User: The target is a CVNH domain-containing protein from Rhizobiaceae: MRSLALFAACGCVSGVSIAAPTFLDGAYGNAEGCIYAKTGESSGADAFFLLNDEGITTATAYCQFEGTAAKTASGFSIRTRCDAEGEVGPKETVALDRSAMGYTIRFNDGTTWGPLSQCRR

The starting design is an 89-residue minibinder: SAIAETERELRAIRAIQKELFKESRETRRQLREFRARAAARGMGPNHPAVRRVERQFRKRIRYLNRELAKYIALYRRVRKLLDALLAAA

Predicted complex (target, then binder):
Amino acid sequence: MRSLALFAACGCVSGVSIAAPTFLDGAYGNAEGCIYAKTGESSGADAFFLLNDEGITTATAYCQFEGTAAKTASGFSIRTRCDAEGEVGPKETVALDRSAMGYTIRFNDGTTWGPLSQCRR
Amino acid sequence: SAIAETERELRAIRAIQKELFKESRETRRQLREFRARAAARGMGPNHPAVRRVERQFRKRIRYLNRELAKYIALYRRVRKLLDALLAAA
């Protein structure tokens, strides 16, 4: 497992498909993000947001969720670390605010992404 | 060791990501400069020569974005393997 997974660098088996704890009822995104969720391939568009149980994917960044999501009055709160431009970013707790339109992601500095609609399966 | 080797792979993937970001920033800078030069000559975004050059820039930017998506995904997979190795240690 250790050696094979490291040396093979192969996509076969990601044999550790650890089911992430499911706190969302699916994936959320804009149109391009939902296409990526369905196909596994980016169109190359700049406007690209995908939110799922593992984290947040954009055209230039990936924000990994860490630990367990906590329920809040408006949705969830979860720790994240956003890696962007090949650099590891600081950790922060983000809010995932539910509305009729889906989820809006809110960062400590007031930046918001969304609302992101649920992707069709 | 397996951990040290995985850490080396992660660093290599980061280096590729950084190079792709550098190329993307440079391409976008060149497009902005081209647009400014065209505008100074009275050639707006609908001018056929401008559209032709902008298509070339957009094709390269889309290519770089697709490559970034691949290496972001690869980093995530290798990071999960490192985390599993560390948890087993």

Where does it sit?

Advisor: Two binder helices lie across a loop-rich, acidic surface. Helix 1 meets the target's Asp83, Glu85, Gly86 and Glu87, along with Thr60 and Asp46. Helix 2 runs past the target's Ser43, Gly44 and Asp46 toward Tyr62 and Glu54. All the structures and binding outcomes here are predicted, and none is measured.

User: The first round is Glu5→Asn, at a helix 1 position with no stable target contact. What happens?

Advisor: The predicted effect is neutral, so the parent sequence, meaning the best design so far, stays the same. Asn5 also makes no lasting contact, which probably explains the indifference.

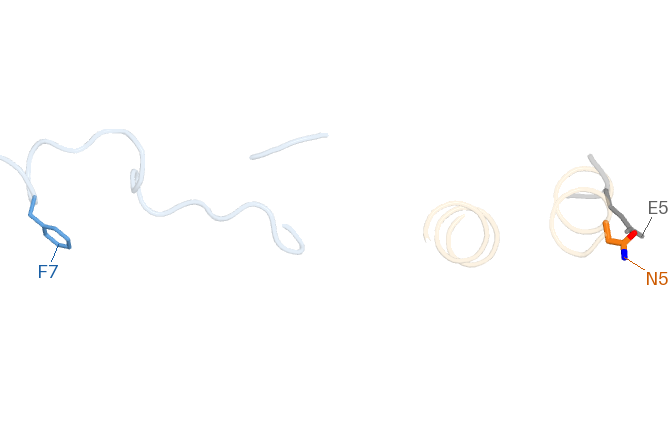
Glu5→Asn, with the old side chain in gray, the new one in orange and the target's Phe7 in blue. These views use one predicted model apiece and draw its polar contacts as dashes; the description keeps to bonds found in a majority of the models.

User: What about Leu68→Ile in helix 2? Leu68 has no consistent contact either.

Advisor: It is predicted to boost binding greatly, and Ile68 enters the parent sequence. It only grazes the target's Ala59. Branching nearer the backbone may fit better here, but so light a contact hardly explains the gain.

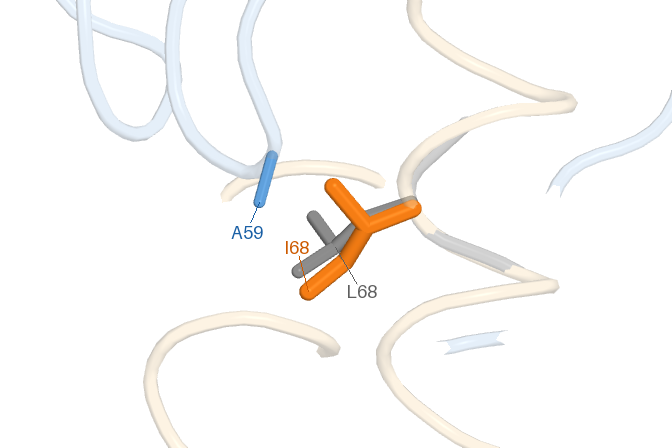
Leu68→Ile, shown with the target's Ala59.

User: In helix 2, Asn65 rests against the target's Gly44 and hydrogen-bonds to its backbone and to target Asp46. How does Asn65→Tyr fare?

Advisor: Predicted affinity is far lower, and Asn65 stays. The variant has no reliable placement on the target. A bulky ring probably cannot reproduce the short amide's hydrogen bonds so close to the loop.

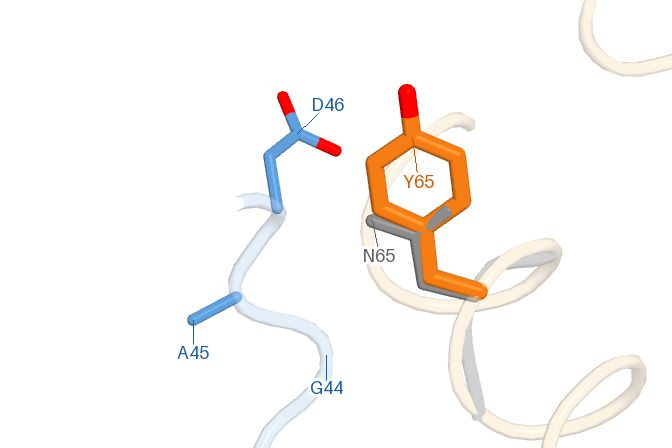
Asn65→Tyr laid onto the earlier design's pose, with the target's Gly44, Ala45 and Asp46.

User: Arg79→Glu reverses a helix 2 charge that has no regular partner on the target. Does that matter?

Advisor: The predicted effect is strongly negative, so the mutation is dropped. Glu79 forms a salt bridge with target Arg81, while binder Phe21 gains contact with target Gly86 and binder Arg14 stops packing against target Asp83. The new bridge may shift the binder unfavorably, though the cause is unclear.

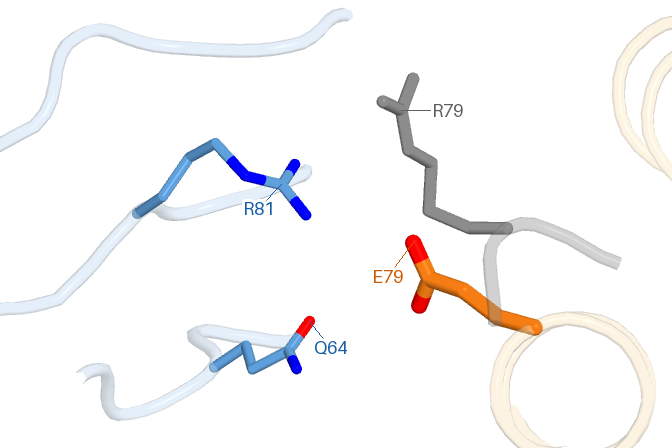
Arg79→Glu, with the target's Gln64 and Arg81.

User: Phe21 in helix 1 lies against the target's Thr60 and Glu85. What does Phe21→Glu do?

Advisor: It is predicted to be severely damaging, and Phe21 is retained. No dependable binding arrangement emerges. Glutamate likely both removes the ring's packing surface and repels target Glu85.

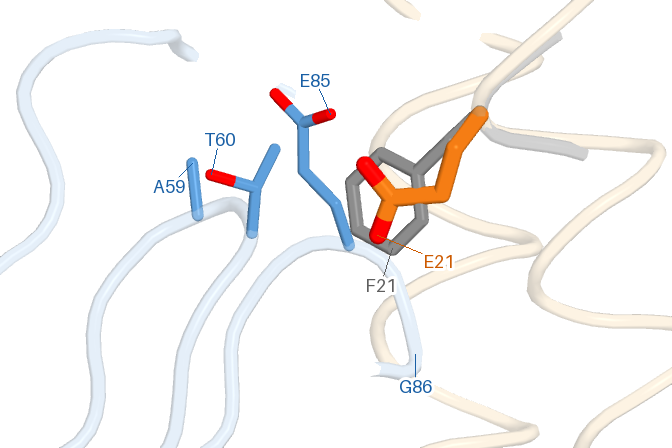
Phe21→Glu, with the target's Ala59, Thr60, Glu85 and Gly86.

User: And Arg25→Gln? This helix 1 arginine forms a salt bridge with target Glu85.

Advisor: That is predicted to diminish binding sharply, so Arg25 remains. Gln25 holds no target contact, and binder Phe21 loses its packing against target Thr60. The bridge may therefore also help seat the ring one helical turn away.

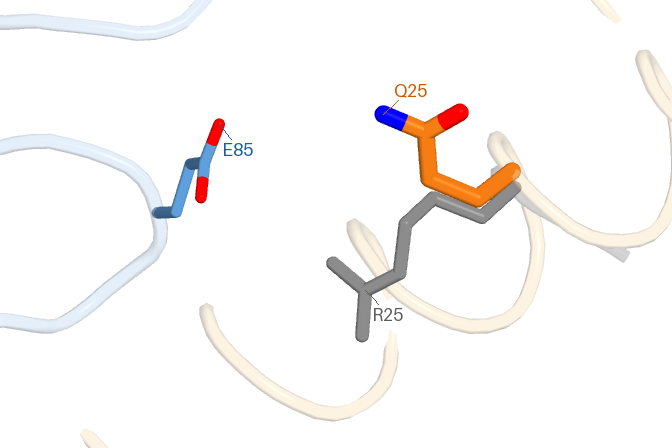
Arg25→Gln, shown with the target's Glu85.

User: Lys18, also in helix 1, touches target Gly86 and pairs with target Glu87. What comes of Lys18→Asp?

Advisor: Predicted affinity is lower, and the parent sequence keeps lysine. Asp18 loses the salt bridge and only brushes Gly86. Binder Arg14 also gives up its packing against target Asp83 and its proximity to target Arg81. A short acid probably suits this acidic loop poorly.

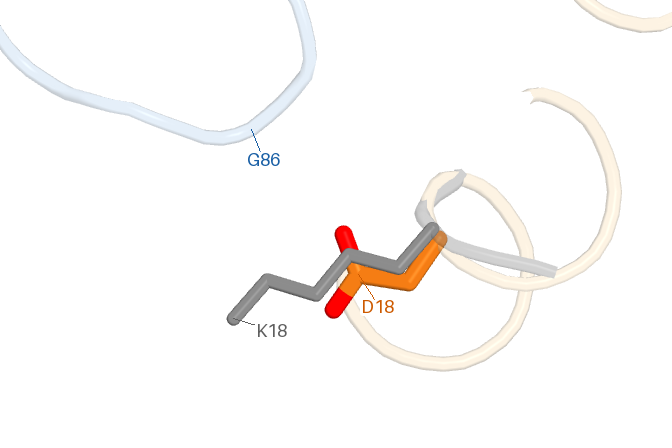
Lys18→Asp, with the old binder laid onto the new pose and the target's Gly86 drawn.

User: Ile72 in helix 2 sits against target Thr60. How about Ile72→Met?

Advisor: This mutation is predicted to be advantageous and is carried forward. Met72 reaches across the target's Thr60, Ala61 and Tyr62, and binder Arg14 is no longer close to the like charge of target Arg81. The longer, flexible side chain seems to follow the surface better.

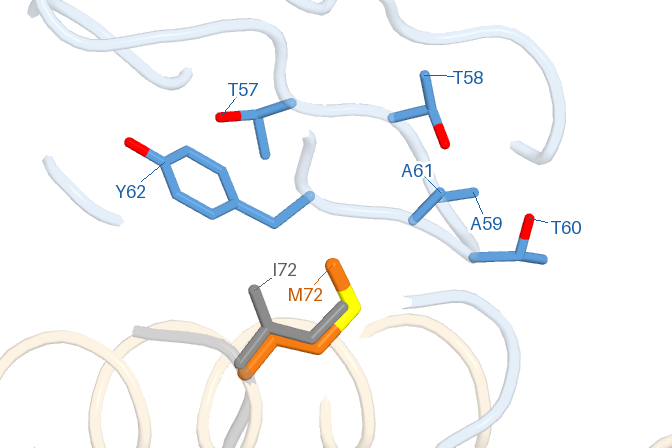
Ile72→Met, with the target's stretch from Thr57 to Tyr62.

User: With Met72 in place, binder Arg79 still lacks a stable contact. What does Arg79→Glu do now?

Advisor: It is predicted to be tolerated, with no real gain, so Arg79 stays. Glu79 merely skims the target's Gln64 and Arg81, without the earlier salt bridge. The same mutation is predicted to be very damaging alongside Ile72, so its effect appears to depend on the surrounding sequence.

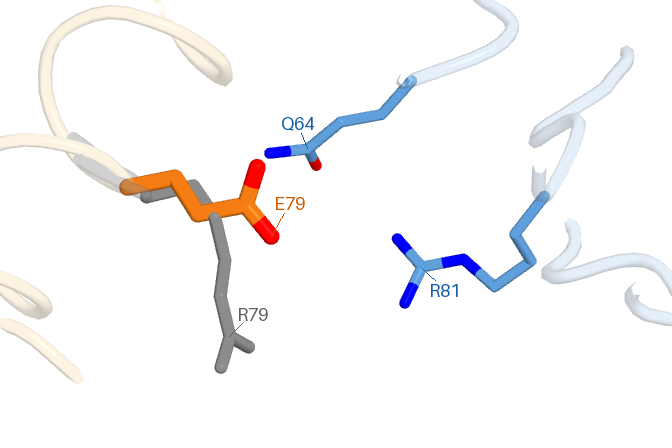
Arg79→Glu in this round, with the target's Gln64 and Arg81.

User: Binder Phe21 still meets target Thr60 and Glu85. What about Phe21→Lys?

Advisor: Predicted affinity is much lower, and lysine is not adopted. Lys21 touches Glu85 but not Thr60, and binder Arg14 loses its packing and backbone hydrogen bond at target Gly86. Since either charge fares badly at position 21, the broad nonpolar ring is probably what matters.

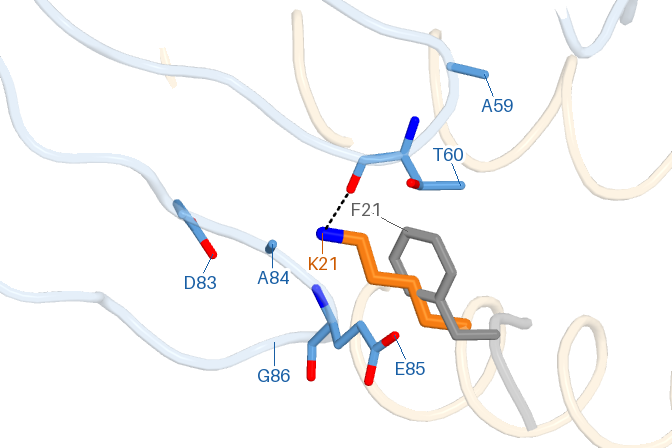
Phe21→Lys, with target residues including Thr60, Glu85 and Gly86.

User: Binder Ile68 has only that light touch on target Ala59. How does Ile68→Phe compare?

Advisor: The predicted effect is negative, leaving Ile68 in place. Phe68 presses against target Ala59 and Thr60, binder Ala69 engages target Tyr36, and binder Arg14 reaches target Val88. However, Arg14 loses its salt bridge to target Asp83 and hydrogen bond to target Gly86, and binder Arg25 loses its bridge to target Glu85. The added bulk may displace helix 1 from its partners.

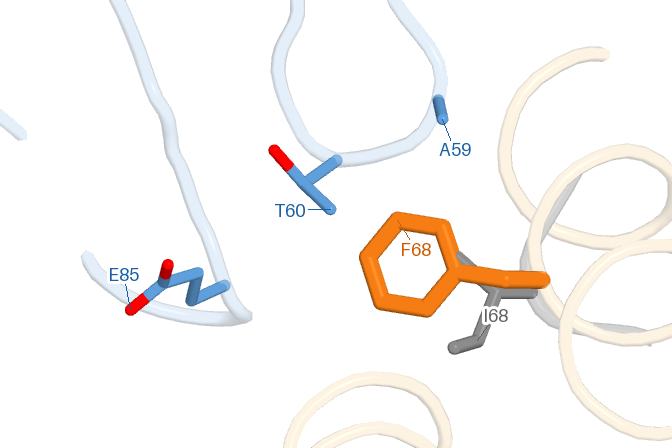
Ile68→Phe, with the target's Ala59, Thr60 and Glu85.

User: Arg14 in helix 1 lies against target Asp83 and Gly86, with a salt bridge to the first and a hydrogen bond to the second's backbone. What follows from Arg14→Asn?

Advisor: It is predicted to diminish binding, so arginine stays. Asn14 retains only the packing against Gly86. The binder's Gln17, Lys18 and Tyr75 add contacts with target Gly86, Glu87 and Asp83 respectively, while binder Arg66 leaves target Ser42. Those additions apparently cannot replace arginine's reach and charge.

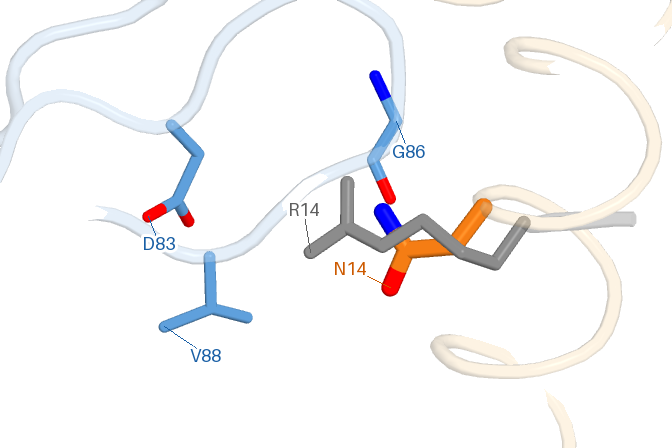
Arg14→Asn, with the target's Asp83, Gly86 and Val88.

User: Asn65→Asp keeps the shape of the binder residue that hydrogen-bonds to target Gly44 and Asp46. What is the result?

Advisor: The mutation is predicted to be highly damaging and is set aside. No convincing bound position is found. Aspartate lacks the amide's hydrogen-bond donor and would put a negative charge beside Asp46. Together with the tyrosine result, this suggests that the position needs a compact, neutral donor.

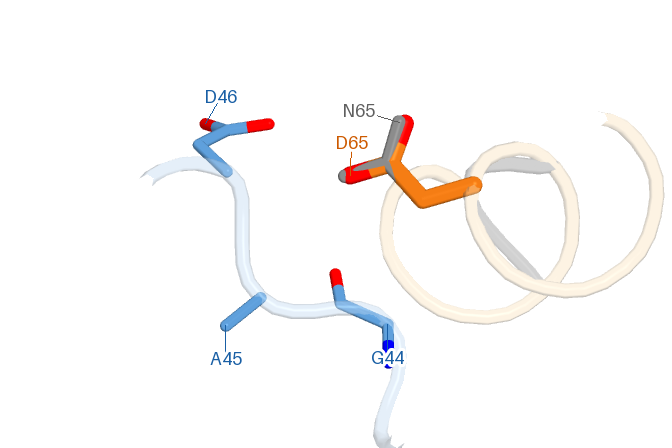
Asn65→Asp laid onto the earlier design's pose, with the target's Gly44, Ala45 and Asp46.

User: Arg28 in helix 1 makes a salt bridge to that same Asp46. What about Arg28→Tyr?

Advisor: The predicted effect is large and negative, so Arg28 is kept. The variant cannot be placed with confidence, plausibly because tyrosine offers the aspartate no positive charge.

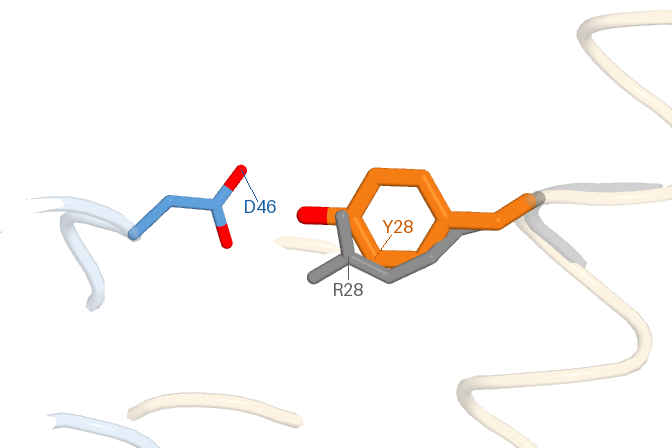
Arg28→Tyr laid onto the earlier design's pose, with the target's Asp46.

User: Arg62 in helix 2 leans on target Gly44. Does Arg62→Leu change things?

Advisor: Predicted affinity is about the same, and the parent sequence is unchanged. Leu62 still covers Gly44, suggesting that this contact needs no charge. Elsewhere, binder Arg14 trades its polar bonds to target Asp83 and Gly86 for contact with Val88, and binder Lys18 adds packing against target Glu87. Binder Arg66 leaves target Ser42 but hydrogen-bonds to the neighboring Ser43 backbone.

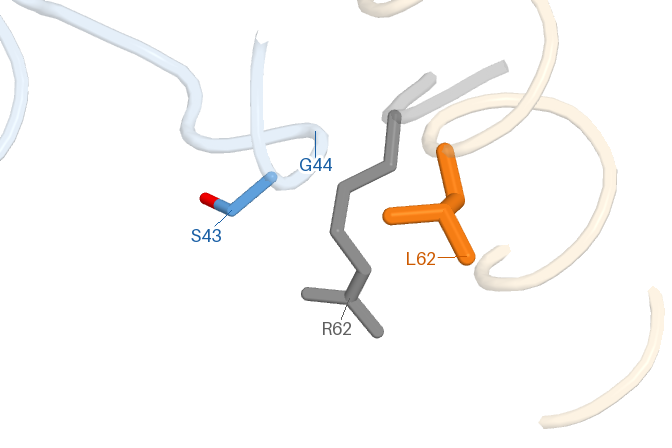
Arg62→Leu, with the target's Ser43 and Gly44.

User: Tyr75 in helix 2 makes only glancing contact with target Asp83. How does Tyr75→Gln do?

Advisor: It is predicted to diminish binding greatly, and tyrosine stays. Gln75 lightly touches target Tyr62 and Asp83. Among other shifts, binder Arg14 loses its hydrogen bond to target Gly86 and approaches the positive target Arg81. The ring may help position its neighbors, but its direct contact does not explain so large a loss.

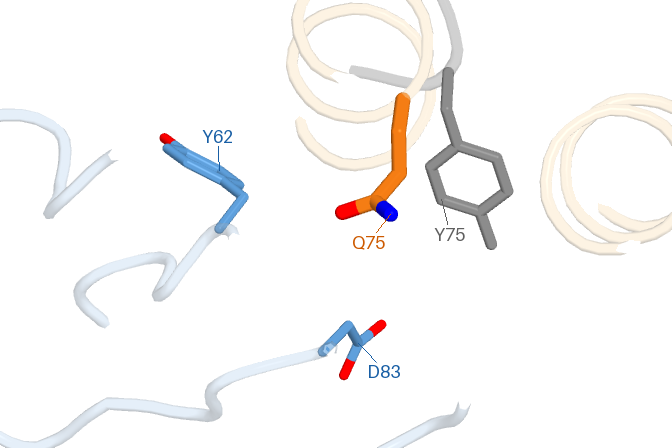
Tyr75→Gln, with the target's Tyr62 and Asp83.

User: What if binder Arg28, the partner of target Asp46, becomes small, as in Arg28→Ala?

Advisor: Predicted affinity is far lower, so Arg28 again remains. No trustworthy complex is modelled. With both a small and a bulky replacement faring badly, the missing salt bridge is a likelier cause than crowding.

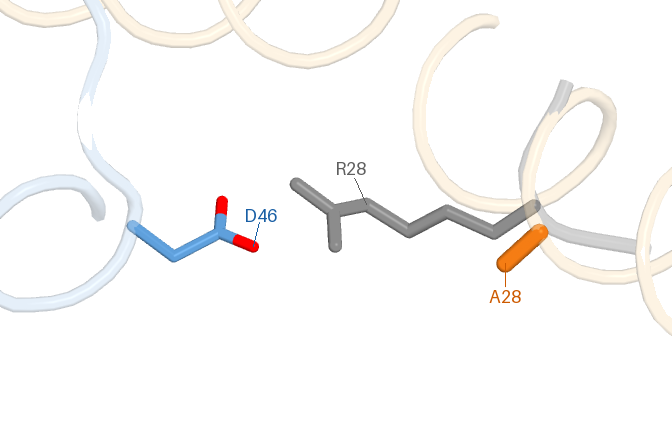
Arg28→Ala laid onto the earlier design's pose, with the target's Asp46.

User: Ala69 in helix 2 just brushes the target's Tyr36 and Ser42. What does Ala69→Leu bring?

Advisor: The predicted effect is positive, and Leu69 joins the parent sequence. It nestles against target Phe48, and binder Arg66 gains a hydrogen bond to the backbone of target Ser43. The new hydrophobic contact probably helps outweigh two losses: binder Arg14's hydrogen bond to target Gly86 and binder Met72's contact with target Tyr62.

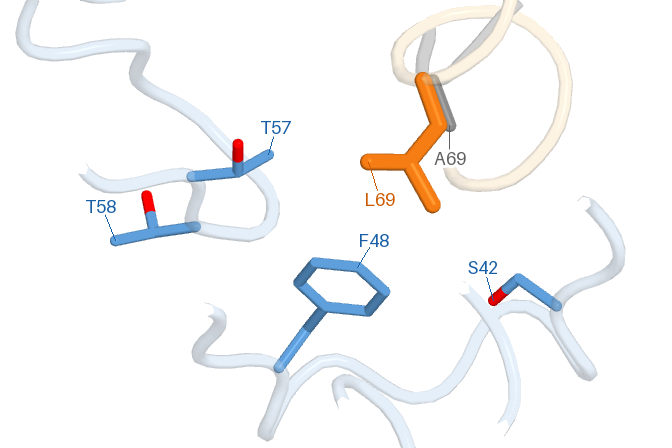
Ala69→Leu, with the target's Ser42, Phe48, Thr57 and Thr58.

User: Which design is best overall?

Advisor: The one carrying Leu68→Ile, Ile72→Met and Ala69→Leu, which has a confidently modelled interface and far higher predicted affinity than the start: SAIAETERELRAIRAIQKELFKESRETRRQLREFRARAAARGMGPNHPAVRRVERQFRKRIRYLNREILKYMALYRRVRKLLDALLAAA

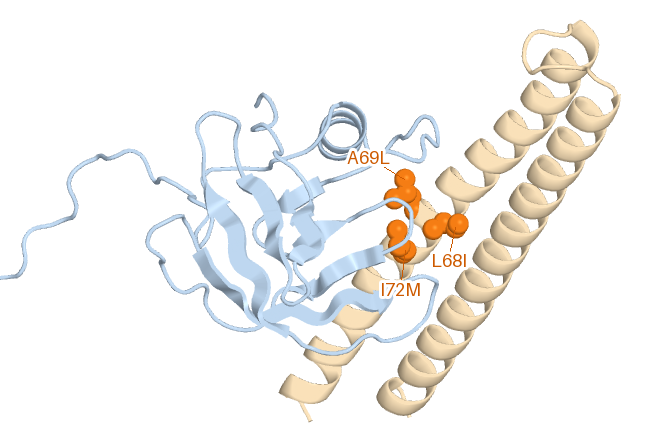
The whole final complex, with the target in pale blue, the binder in pale orange and the side chains that differ from the start as orange spheres.

User: What does this target want from a binder?

Advisor: The predictions favor long, positive side chains along helix 1, where Arg14, Lys18, Arg25 and Arg28 pair with the target's Asp83, Glu87, Glu85 and Asp46 respectively. Among them, they favor the nonpolar ring of Phe21 against target Thr60 and Glu85.

On helix 2, they favor the small amide of Asn65 at target Gly44 and Asp46, the ring of Tyr75, and medium-sized hydrophobic residues: Ile68 near target Ala59, Leu69 against target Phe48 and Met72 against target Ala61. Binder Arg66, Arg76 and Lys80 also touch the target, but no round tests them.

The changes to avoid are removing those helix 1 charges, putting a charge at binder position 21, placing a ring or an acid at 65, and enlarging 68 to phenylalanine. The mutations at 5 and 62 are predicted to be tolerated, whereas glutamate at 79 is neutral at best. A new contact seems most useful when the binder's salt bridges along helix 1 survive it.